# A minibinder for a stress-response A/B barrel protein

The target is a stress-response A/B barrel domain-containing protein from the Terrabacteria group.

Target sequence: MLRHVVMFGWKPEVPAEKVREIEDAFRALPARIPQVAAFEWGTDVSVQGFSRGFTHCFVVSFASEADRDGYQAHPDHQAFIALSRPNVAQLLTFDYFTTT

Starting binder, 87 residues: SESEEELLFELRIVMVVMVRRLARRGGARNESARESVRREFRRLVRELREALRGDPELQRELREIEEQFEEVFRNLDRPDFWAFLFI

The two are predicted to dock like this:
């Protein structure tokens, strides 16, 4: 399984309702993009203060690298980029293959 | 048609792969590599434009893909811009 981890930190001026709109849009992608094998997400609940401004973490799973390519090329993913990009102060991506 | 729609989806995949290739290993600083990729992509667009002559809606989608590629290409010096293709 290929895990595609995406973390966001939002610009200070972005209101909570806009963040909620982006959350809902990302959550809608698995049903629209058949290449997505699994999807989970959450917000930071760490108590140590080392999240460095990141508040959101999304994990999109794929059966293969080809499925990740198809996801990234999908028009609905492109629409999600257009919605999310203007609001993001920090982006982190981290991809790995599971050993289990 | 479905086969023509599949060709446009494949072109979108090619765009993602080409941009990823340029983003790695300092490709954004290599003018020859950048121009080679731009030329290759433009050739694919021309071939598809001819193949899709009879379908104005698919021609419009092809132009949108072409415009997206060119915008990304103009912003290759901005990692914060093109990294979003890979979310």
């Amino acid at each position: 399984m290929l895990r595609h981890v995406v973390m966001f930190g939002w610009k200070p001026e972005v209101p909570a309702e806009k963040v909620r709109e982006i959350e809902d849009a990302f959550r809608a992608l698995p049903a629209r993009i058949p290449q997505v094998a699994a999807f989970e997400w959450g917000t930071d609940v760490s108590v140590q203060g080392f999240s460095r401004g990141f508040t959101h973490c999304f994990v999109v799973s794929f059966a293969s690298e080809a499925d990740r390519d198809g996801y990234q090329a999908h028009p609905d993913h492109q629409a999600f980029i257009a919605l999310s990009r203007p609001n993001v102060a920090q982006l982190l991506t981290f991809d790995y293959f599971t050993t289990t | 048609s479905e086969s023509e729609e599949e060709l446009l989806f494949e072109l979108r995949i090619v765009m993602v792969v080409m941009v990823r290739r340029l983003a790695r290993r300092g490709g954004a600083r290599n003018e020859s590599a950048r121009e080679s990729v731009r030329r290759e992509f433009r050739r694919l667009v021309r071939e598809l434009r001819e193949a899709l002559r009879g379908d104005p809606e698919l021609q419009r989608e092809l132009r949108e893909i072409e415009e997206q590629f060119e915008e990304v290409f103009r912003n290759l010096d901005r990692p914060d811009f093109w990294a979003f293709l890979f979310i």

The site combines a helical stretch of the target, roughly Arg68 to Arg85, with strand residues including His4, Val6, Phe8 and Leu91. The binder's helix 1 lies against target residues 68 to 75, while its helix 4 and terminal Ile87 reach toward Arg85 and the strands.

Nothing here is measured in a lab: all structures are predicted, and each effect is judged from the computed interface. Mutations are always in the binder, and each mutant is compared with the parent, the best design up to that point.

## Helix 1, helix 3 and the C-terminus

If the binder takes on phenylalanine 9 to aspartate, isoleucine 13 to phenylalanine and valine 16 to alanine, its predicted engagement with the target is severely impaired. The original side chains cover target Gly70, Gln72, Ala73 and His74, and the mutant cannot be placed reliably. Added charge and altered sizes probably spoil a close nonpolar fit.

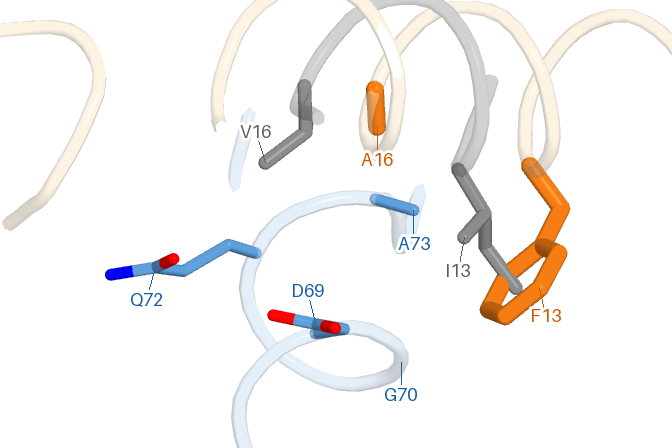
Isoleucine 13 to phenylalanine and valine 16 to alanine near target Asp69, Gly70, Gln72 and Ala73, with old side chains gray, new ones orange and target residues blue. The close-ups each come from a single predicted structure, whose polar contacts are dashed; the text follows the consensus of the predictions, so the two can differ.

There is reason to expect that arginine 24 to serine, glutamine 68 to isoleucine and arginine 78 to phenylalanine together strengthen binding. Binder position 68 gives up a hydrogen bond to target Gln78 and now only grazes it, and the other two positions make no lasting contact before or after. The contacts do not explain the gain. This mutant becomes the parent.

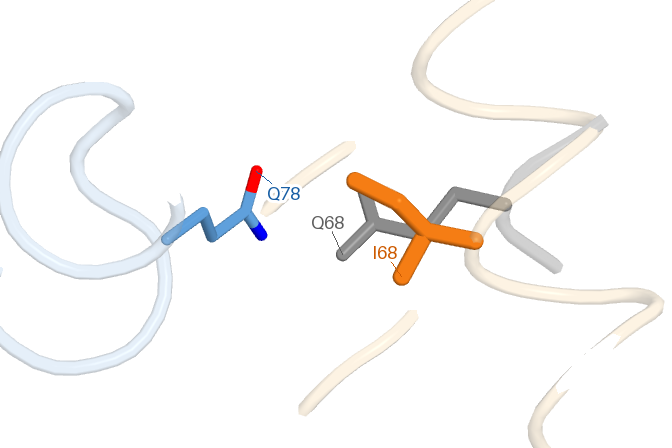
Glutamine 68 to isoleucine beside target Gln78.

Combining phenylalanine 81 to glutamate with isoleucine 87 to leucine is predicted to be detrimental to binding. Binder Glu81 replaces packing against target Arg85 with a salt bridge and a backbone hydrogen bond. Binder Leu87 gains target Phe8 but loses Val6 and Ile81, so isoleucine's branching may suit this hydrophobic pocket better.

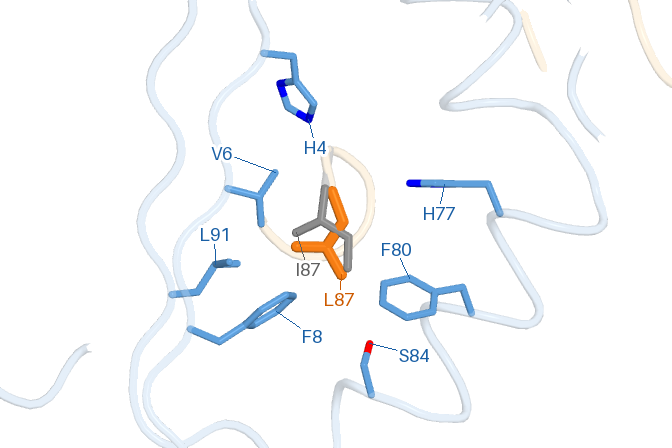
Isoleucine 87 to leucine among target His4, Val6, Phe8, Phe80 and Leu91.

With methionine 15 to tyrosine, phenylalanine 84 to tyrosine and phenylalanine 86 to glutamate, modelled binding is far weaker than the parent's. No dependable complex emerges. In the parent, binder Met15 has no steady contact, Phe84 rests on target Arg85, Val88 and Leu91, and Phe86 lies against target Gln72, with backbone hydrogen bonds to it and His4. Putting a charge in place of that last ring is one plausible cause.

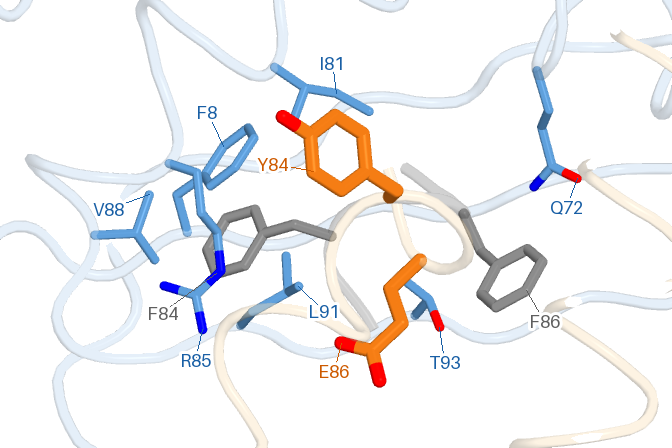
Phenylalanine 84 to tyrosine and phenylalanine 86 to glutamate near target Gln72, Arg85, Val88 and Leu91.

The mutant with arginine 12 to valine, arginine 20 to serine and phenylalanine 84 to glutamine is predicted to have sharply lower affinity. Its position on the target is uncertain. The mutations remove binder Arg12, which lies across target Ala73 and Pro75, Arg20, which forms a salt bridge with target Asp69, and the ring beside target Val88 and Leu91. Any of these losses could matter.

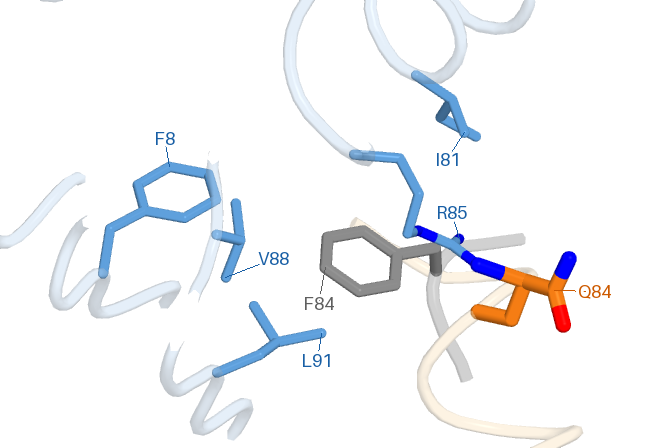
Phenylalanine 84 to glutamine near target Ile81, Arg85, Val88 and Leu91.

With phenylalanine 9 to tryptophan, glutamate 71 to alanine and isoleucine 87 to threonine, engagement will likely be impaired. Binder Trp9 misses target Pro75, and Ala71 cannot keep the parent's salt bridge to target Arg85. Binder Thr87 retains its backbone hydrogen bonds and gains target Phe8, but loses Phe80, Ile81 and Leu91. It may be too small and polar for the pocket.

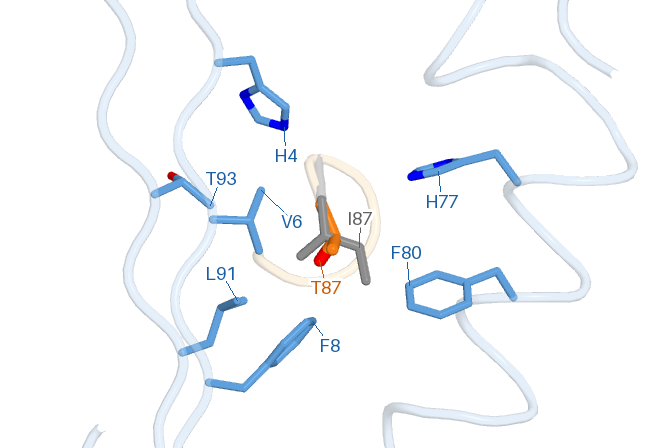
Isoleucine 87 to threonine among target His4, Val6, Phe8 and Phe80.

Arginine 12 to threonine with valine 16 to asparagine is expected to make binding much weaker. The model finds no convincing placement. Binder Arg12 and Val16 normally cover target Gln72, Ala73 and Pro75. Short polar replacements probably cover that surface poorly, and both are less inclined to form a helix than arginine is.

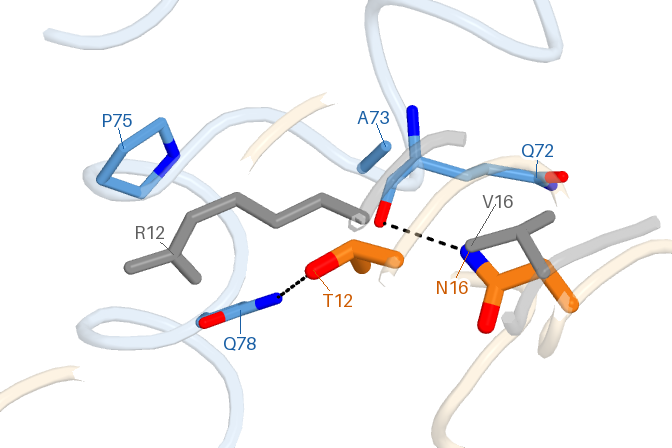
Arginine 12 to threonine and valine 16 to asparagine near target Gln72, Ala73 and Pro75.

## Helix 4 and the patch around target Val88

Isoleucine 13 to methionine plus phenylalanine 84 to leucine is predicted to be highly detrimental. Binder Met13 extends its contact from target Ala73 to Asp69 and Gly70. Binder Leu84 touches target Ile81 and Arg85 but no longer Val88 or Leu91, and binder Ile87 loses target Ile81. Hydrophobicity alone may be insufficient at position 84, where a ring has more reach.

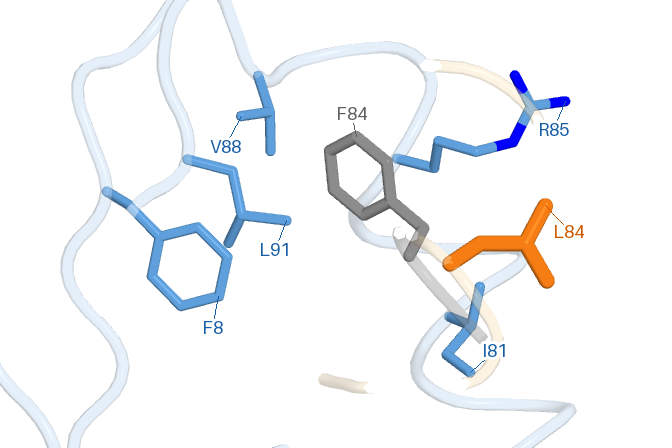
Phenylalanine 84 to leucine near target Ile81, Arg85, Val88 and Leu91.

For methionine 15 to arginine with phenylalanine 84 to tyrosine, computed binding is on par with the parent's. Binder Tyr84 keeps the contacts of phenylalanine, and Arg15 adds a hydrogen bond to target Gln78, though some packing elsewhere is lost. Tyrosine thus seems tolerated, which points to the other mutations in the earlier mutant containing Glu86. The parent stays.

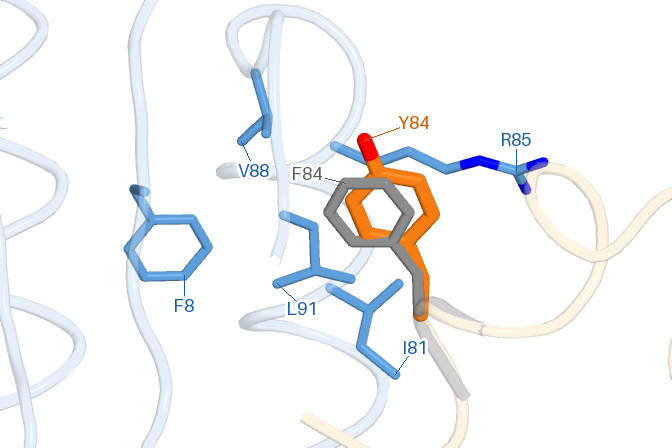
Phenylalanine 84 to tyrosine near target Arg85, Val88 and Leu91.

The mutant carrying phenylalanine 9 to serine, valine 16 to threonine and isoleucine 87 to serine is predicted to lose much of its affinity. It has no trustworthy bound arrangement. Hydroxyl groups replace nonpolar surface both in helix 1, facing target Gly70 to Pro75, and in the pocket around target Val6 and Phe80, probably loosening both areas.

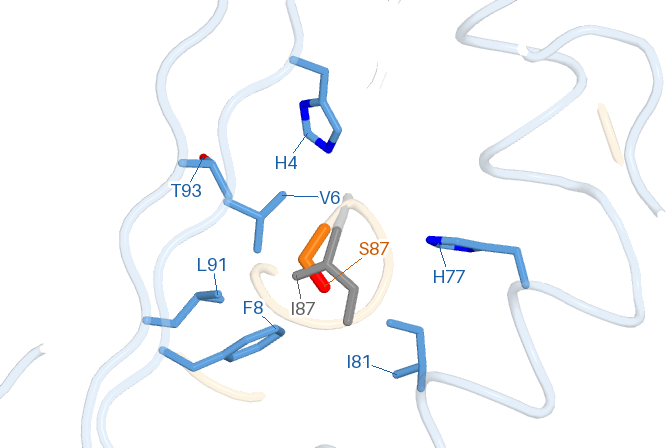
Isoleucine 87 to serine near target Val6, Phe8, Ile81 and Leu91.

If the binder takes on arginine 12 to histidine and arginine 20 to valine, engagement will likely be badly impaired. The docking is again unresolved. Histidine has less reach toward target Ala73 and Pro75, and valine can neither pair with target Asp69 nor hydrogen-bond to Gln72.

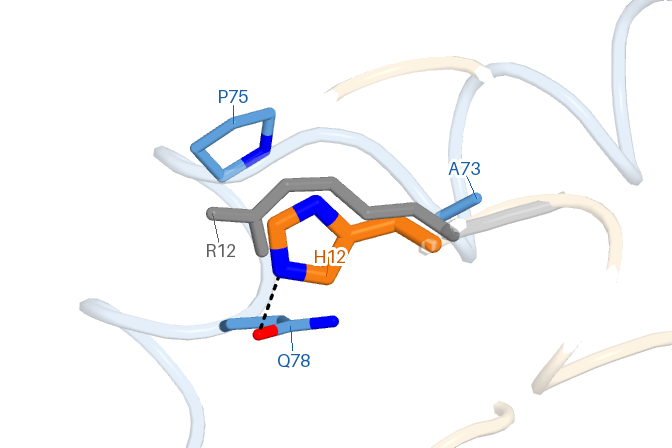
Arginine 12 to histidine near target Ala73, Pro75 and Gln78.

Phenylalanine 9 to tyrosine, glutamate 71 to phenylalanine and phenylalanine 84 to tyrosine are together expected to make binding neither stronger nor weaker. Binder Tyr9 adds hydrogen bonds to target Gln35 and the Gly70 backbone, and Tyr84 adds one to target Ser84. These gains may be offset by losing binder Glu71's salt bridge to target Arg85 and binder Phe86's backbone bond to target His4. The parent is kept.

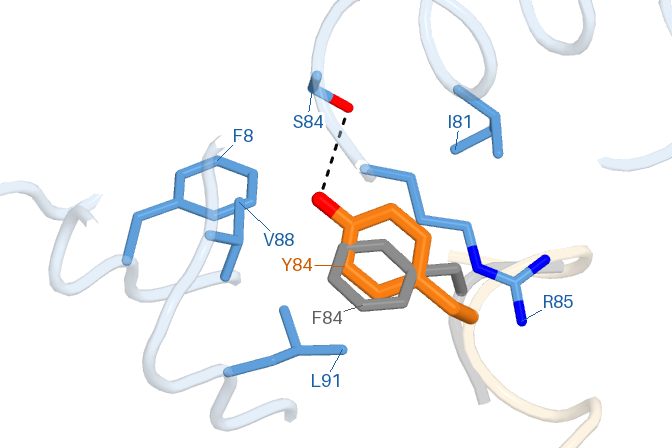
Phenylalanine 84 to tyrosine among target Phe8, Ile81, Ser84, Arg85, Val88 and Leu91.

## The ends of helix 1 and the terminal pocket

Phenylalanine 9 to threonine with alanine 83 to arginine is predicted to hurt binding. Binder Thr9 loses the ring's contacts with target Gly70, His74 and Pro75. Binder Arg83 leans on target Leu91, which alanine only brushes, but this apparently does not compensate.

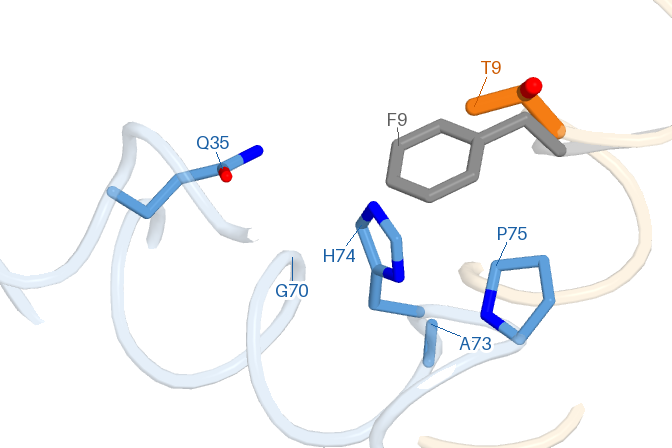
Phenylalanine 9 to threonine near target Gly70, His74 and Pro75.

With arginine 20 to histidine and leucine 85 to phenylalanine, modelled binding is weaker than the parent's. Binder His20 keeps the hydrogen bond to target Gln72 but not the salt bridge to Asp69, consistent with a shorter, mostly uncharged side chain. Binder position 85 remains marginal to the interface, and binder Ile13 slips off target Ala73.

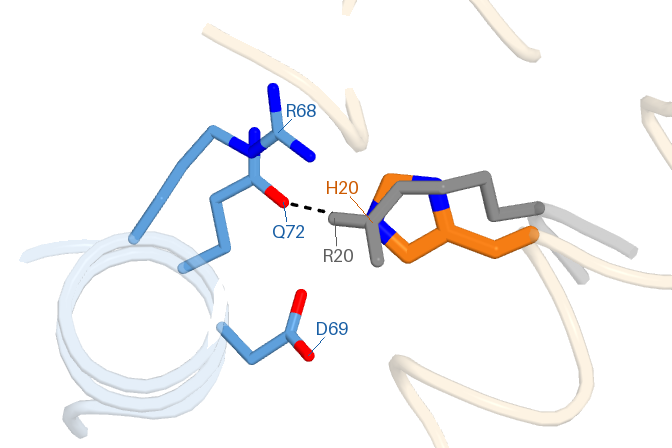
Arginine 20 to histidine near target Arg68, Asp69 and Gln72.

The combination of phenylalanine 9 to asparagine, alanine 83 to isoleucine and isoleucine 87 to serine is predicted to lower affinity greatly. Binder Asn9 has no stable partner. Binder Ser87 shifts its backbone bonding from target His4 and Tyr71 to His77 and keeps only Leu91 of its hydrophobic neighbors. New contact between binder Ile83 and target Leu91 seems a poor exchange.

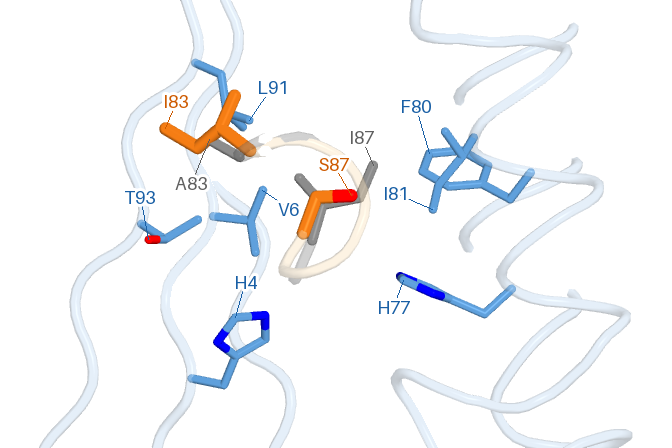
Isoleucine 87 to serine and alanine 83 to isoleucine near target His4, Val6, His77, Phe80 and Leu91.

With phenylalanine 9 to tyrosine, glutamate 71 to aspartate and phenylalanine 81 to histidine, engagement will likely be enhanced. Binder Tyr9 keeps the ring's packing, adds target Ala73, and again hydrogen-bonds to target Gln35 and the Gly70 backbone. Binder Asp71 loses the salt bridge to target Arg85, while binder His81 trades packing against that residue for a backbone hydrogen bond. Tyr9 may contribute, but it also appears in a neutral mutant, so the credit belongs to the combination. This becomes the parent.

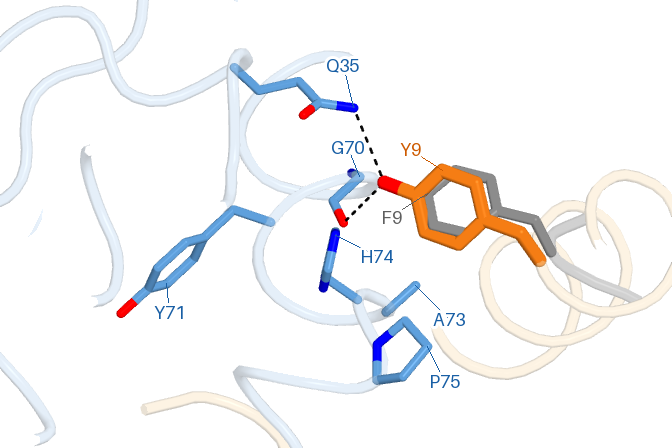
Phenylalanine 9 to tyrosine among target Gln35, Gly70, Ala73, His74 and Pro75.

There is reason to expect that isoleucine 13 to threonine with isoleucine 87 to valine weakens binding. Binder Thr13 only skims the surface around target Ala73. Binder Val87 keeps target Val6 and Leu91 but loses Phe8, Phe80, Ile81 and the backbone bonds to Tyr71 and His77. Even slightly smaller side chains appear to underfill these spaces.

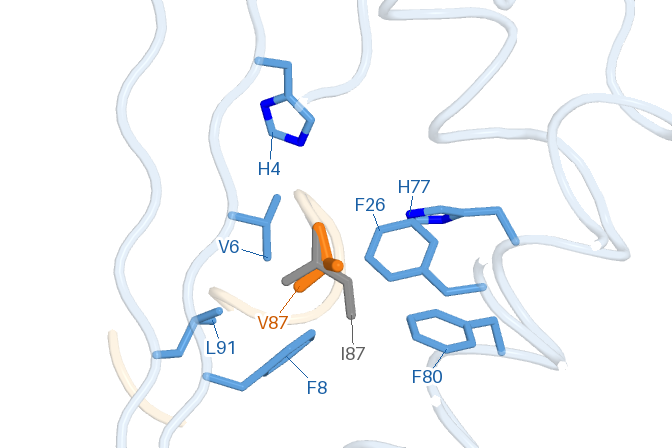
Isoleucine 87 to valine among target His4, Val6, Phe8, Phe80 and Leu91.

Applied together, tyrosine 9 to methionine, isoleucine 68 to glutamine and histidine 81 to phenylalanine are predicted to be detrimental. Binder Met9 still touches target Gly70 and Ala73 but loses His74, Pro75 and the hydroxyl's hydrogen bonds, a likely cost. The other mutations restore starting residues: binder Phe81 returns to packing against target Arg85, but Gln68 does not recover its bond to target Gln78.

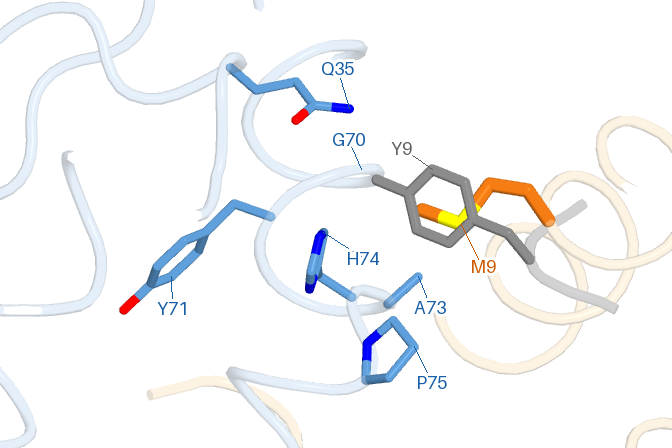
Tyrosine 9 to methionine near target Gln35, Gly70, Ala73, His74 and Pro75.

For leucine 8 to valine with arginine 20 to lysine, computed binding is stronger than the parent's. Binder position 8 has no steady target contact either way. Binder Lys20, like arginine, pairs with target Asp69, hydrogen-bonds to Gln72 and sits near the like-charged Arg68. These unchanged contacts leave the gain unexplained. Both mutations are kept.

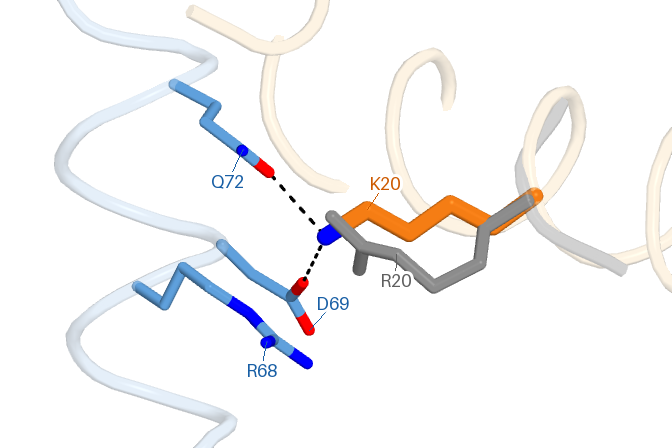
Arginine 20 to lysine near target Arg68, Asp69 and Gln72.

## The whole interface

That last mutant is the best design overall, with a confidently modelled interface and much stronger predicted binding than the start. Its changed residues are Val8, Tyr9, Lys20, Ser24, Ile68, Asp71, Phe78 and His81.

Final binder: SESEEELVYELRIVMVVMVKRLASRGGARNESARESVRREFRRLVRELREALRGDPELQRELREIEEIFEDVFRNLDFPDHWAFLFI

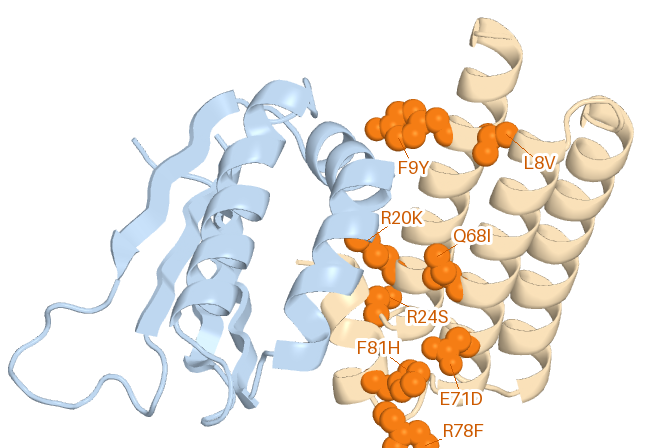
The final complex, with the target pale blue, the binder pale orange and side chains that differ from the start as orange spheres.

Every mutant combines mutations, so preferences at single positions are inferences. Along binder helix 1, the predictions favor a six-membered aromatic ring at position 9, particularly a tyrosine able to reach target Gln35. They favor keeping Arg12, Ile13 and Val16 fitted around target Ala73, and a long, positively charged lysine or arginine at position 20 for target Asp69.

At the binder's C-terminal end, they favor phenylalanine or tyrosine at position 84 against target Arg85, Val88 and Leu91. They also favor keeping Phe86 and Ile87, whose backbones bond to target His4 while the isoleucine fills the pocket lined by target Val6, Phe8, Phe80, Ile81 and Leu91. A salt bridge to target Arg85 appears dispensable.

The predictions argue against small, polar or acidic replacements at the nonpolar contacts and against losing the charge at position 20. They also discourage replacing Ile87, even with leucine or valine.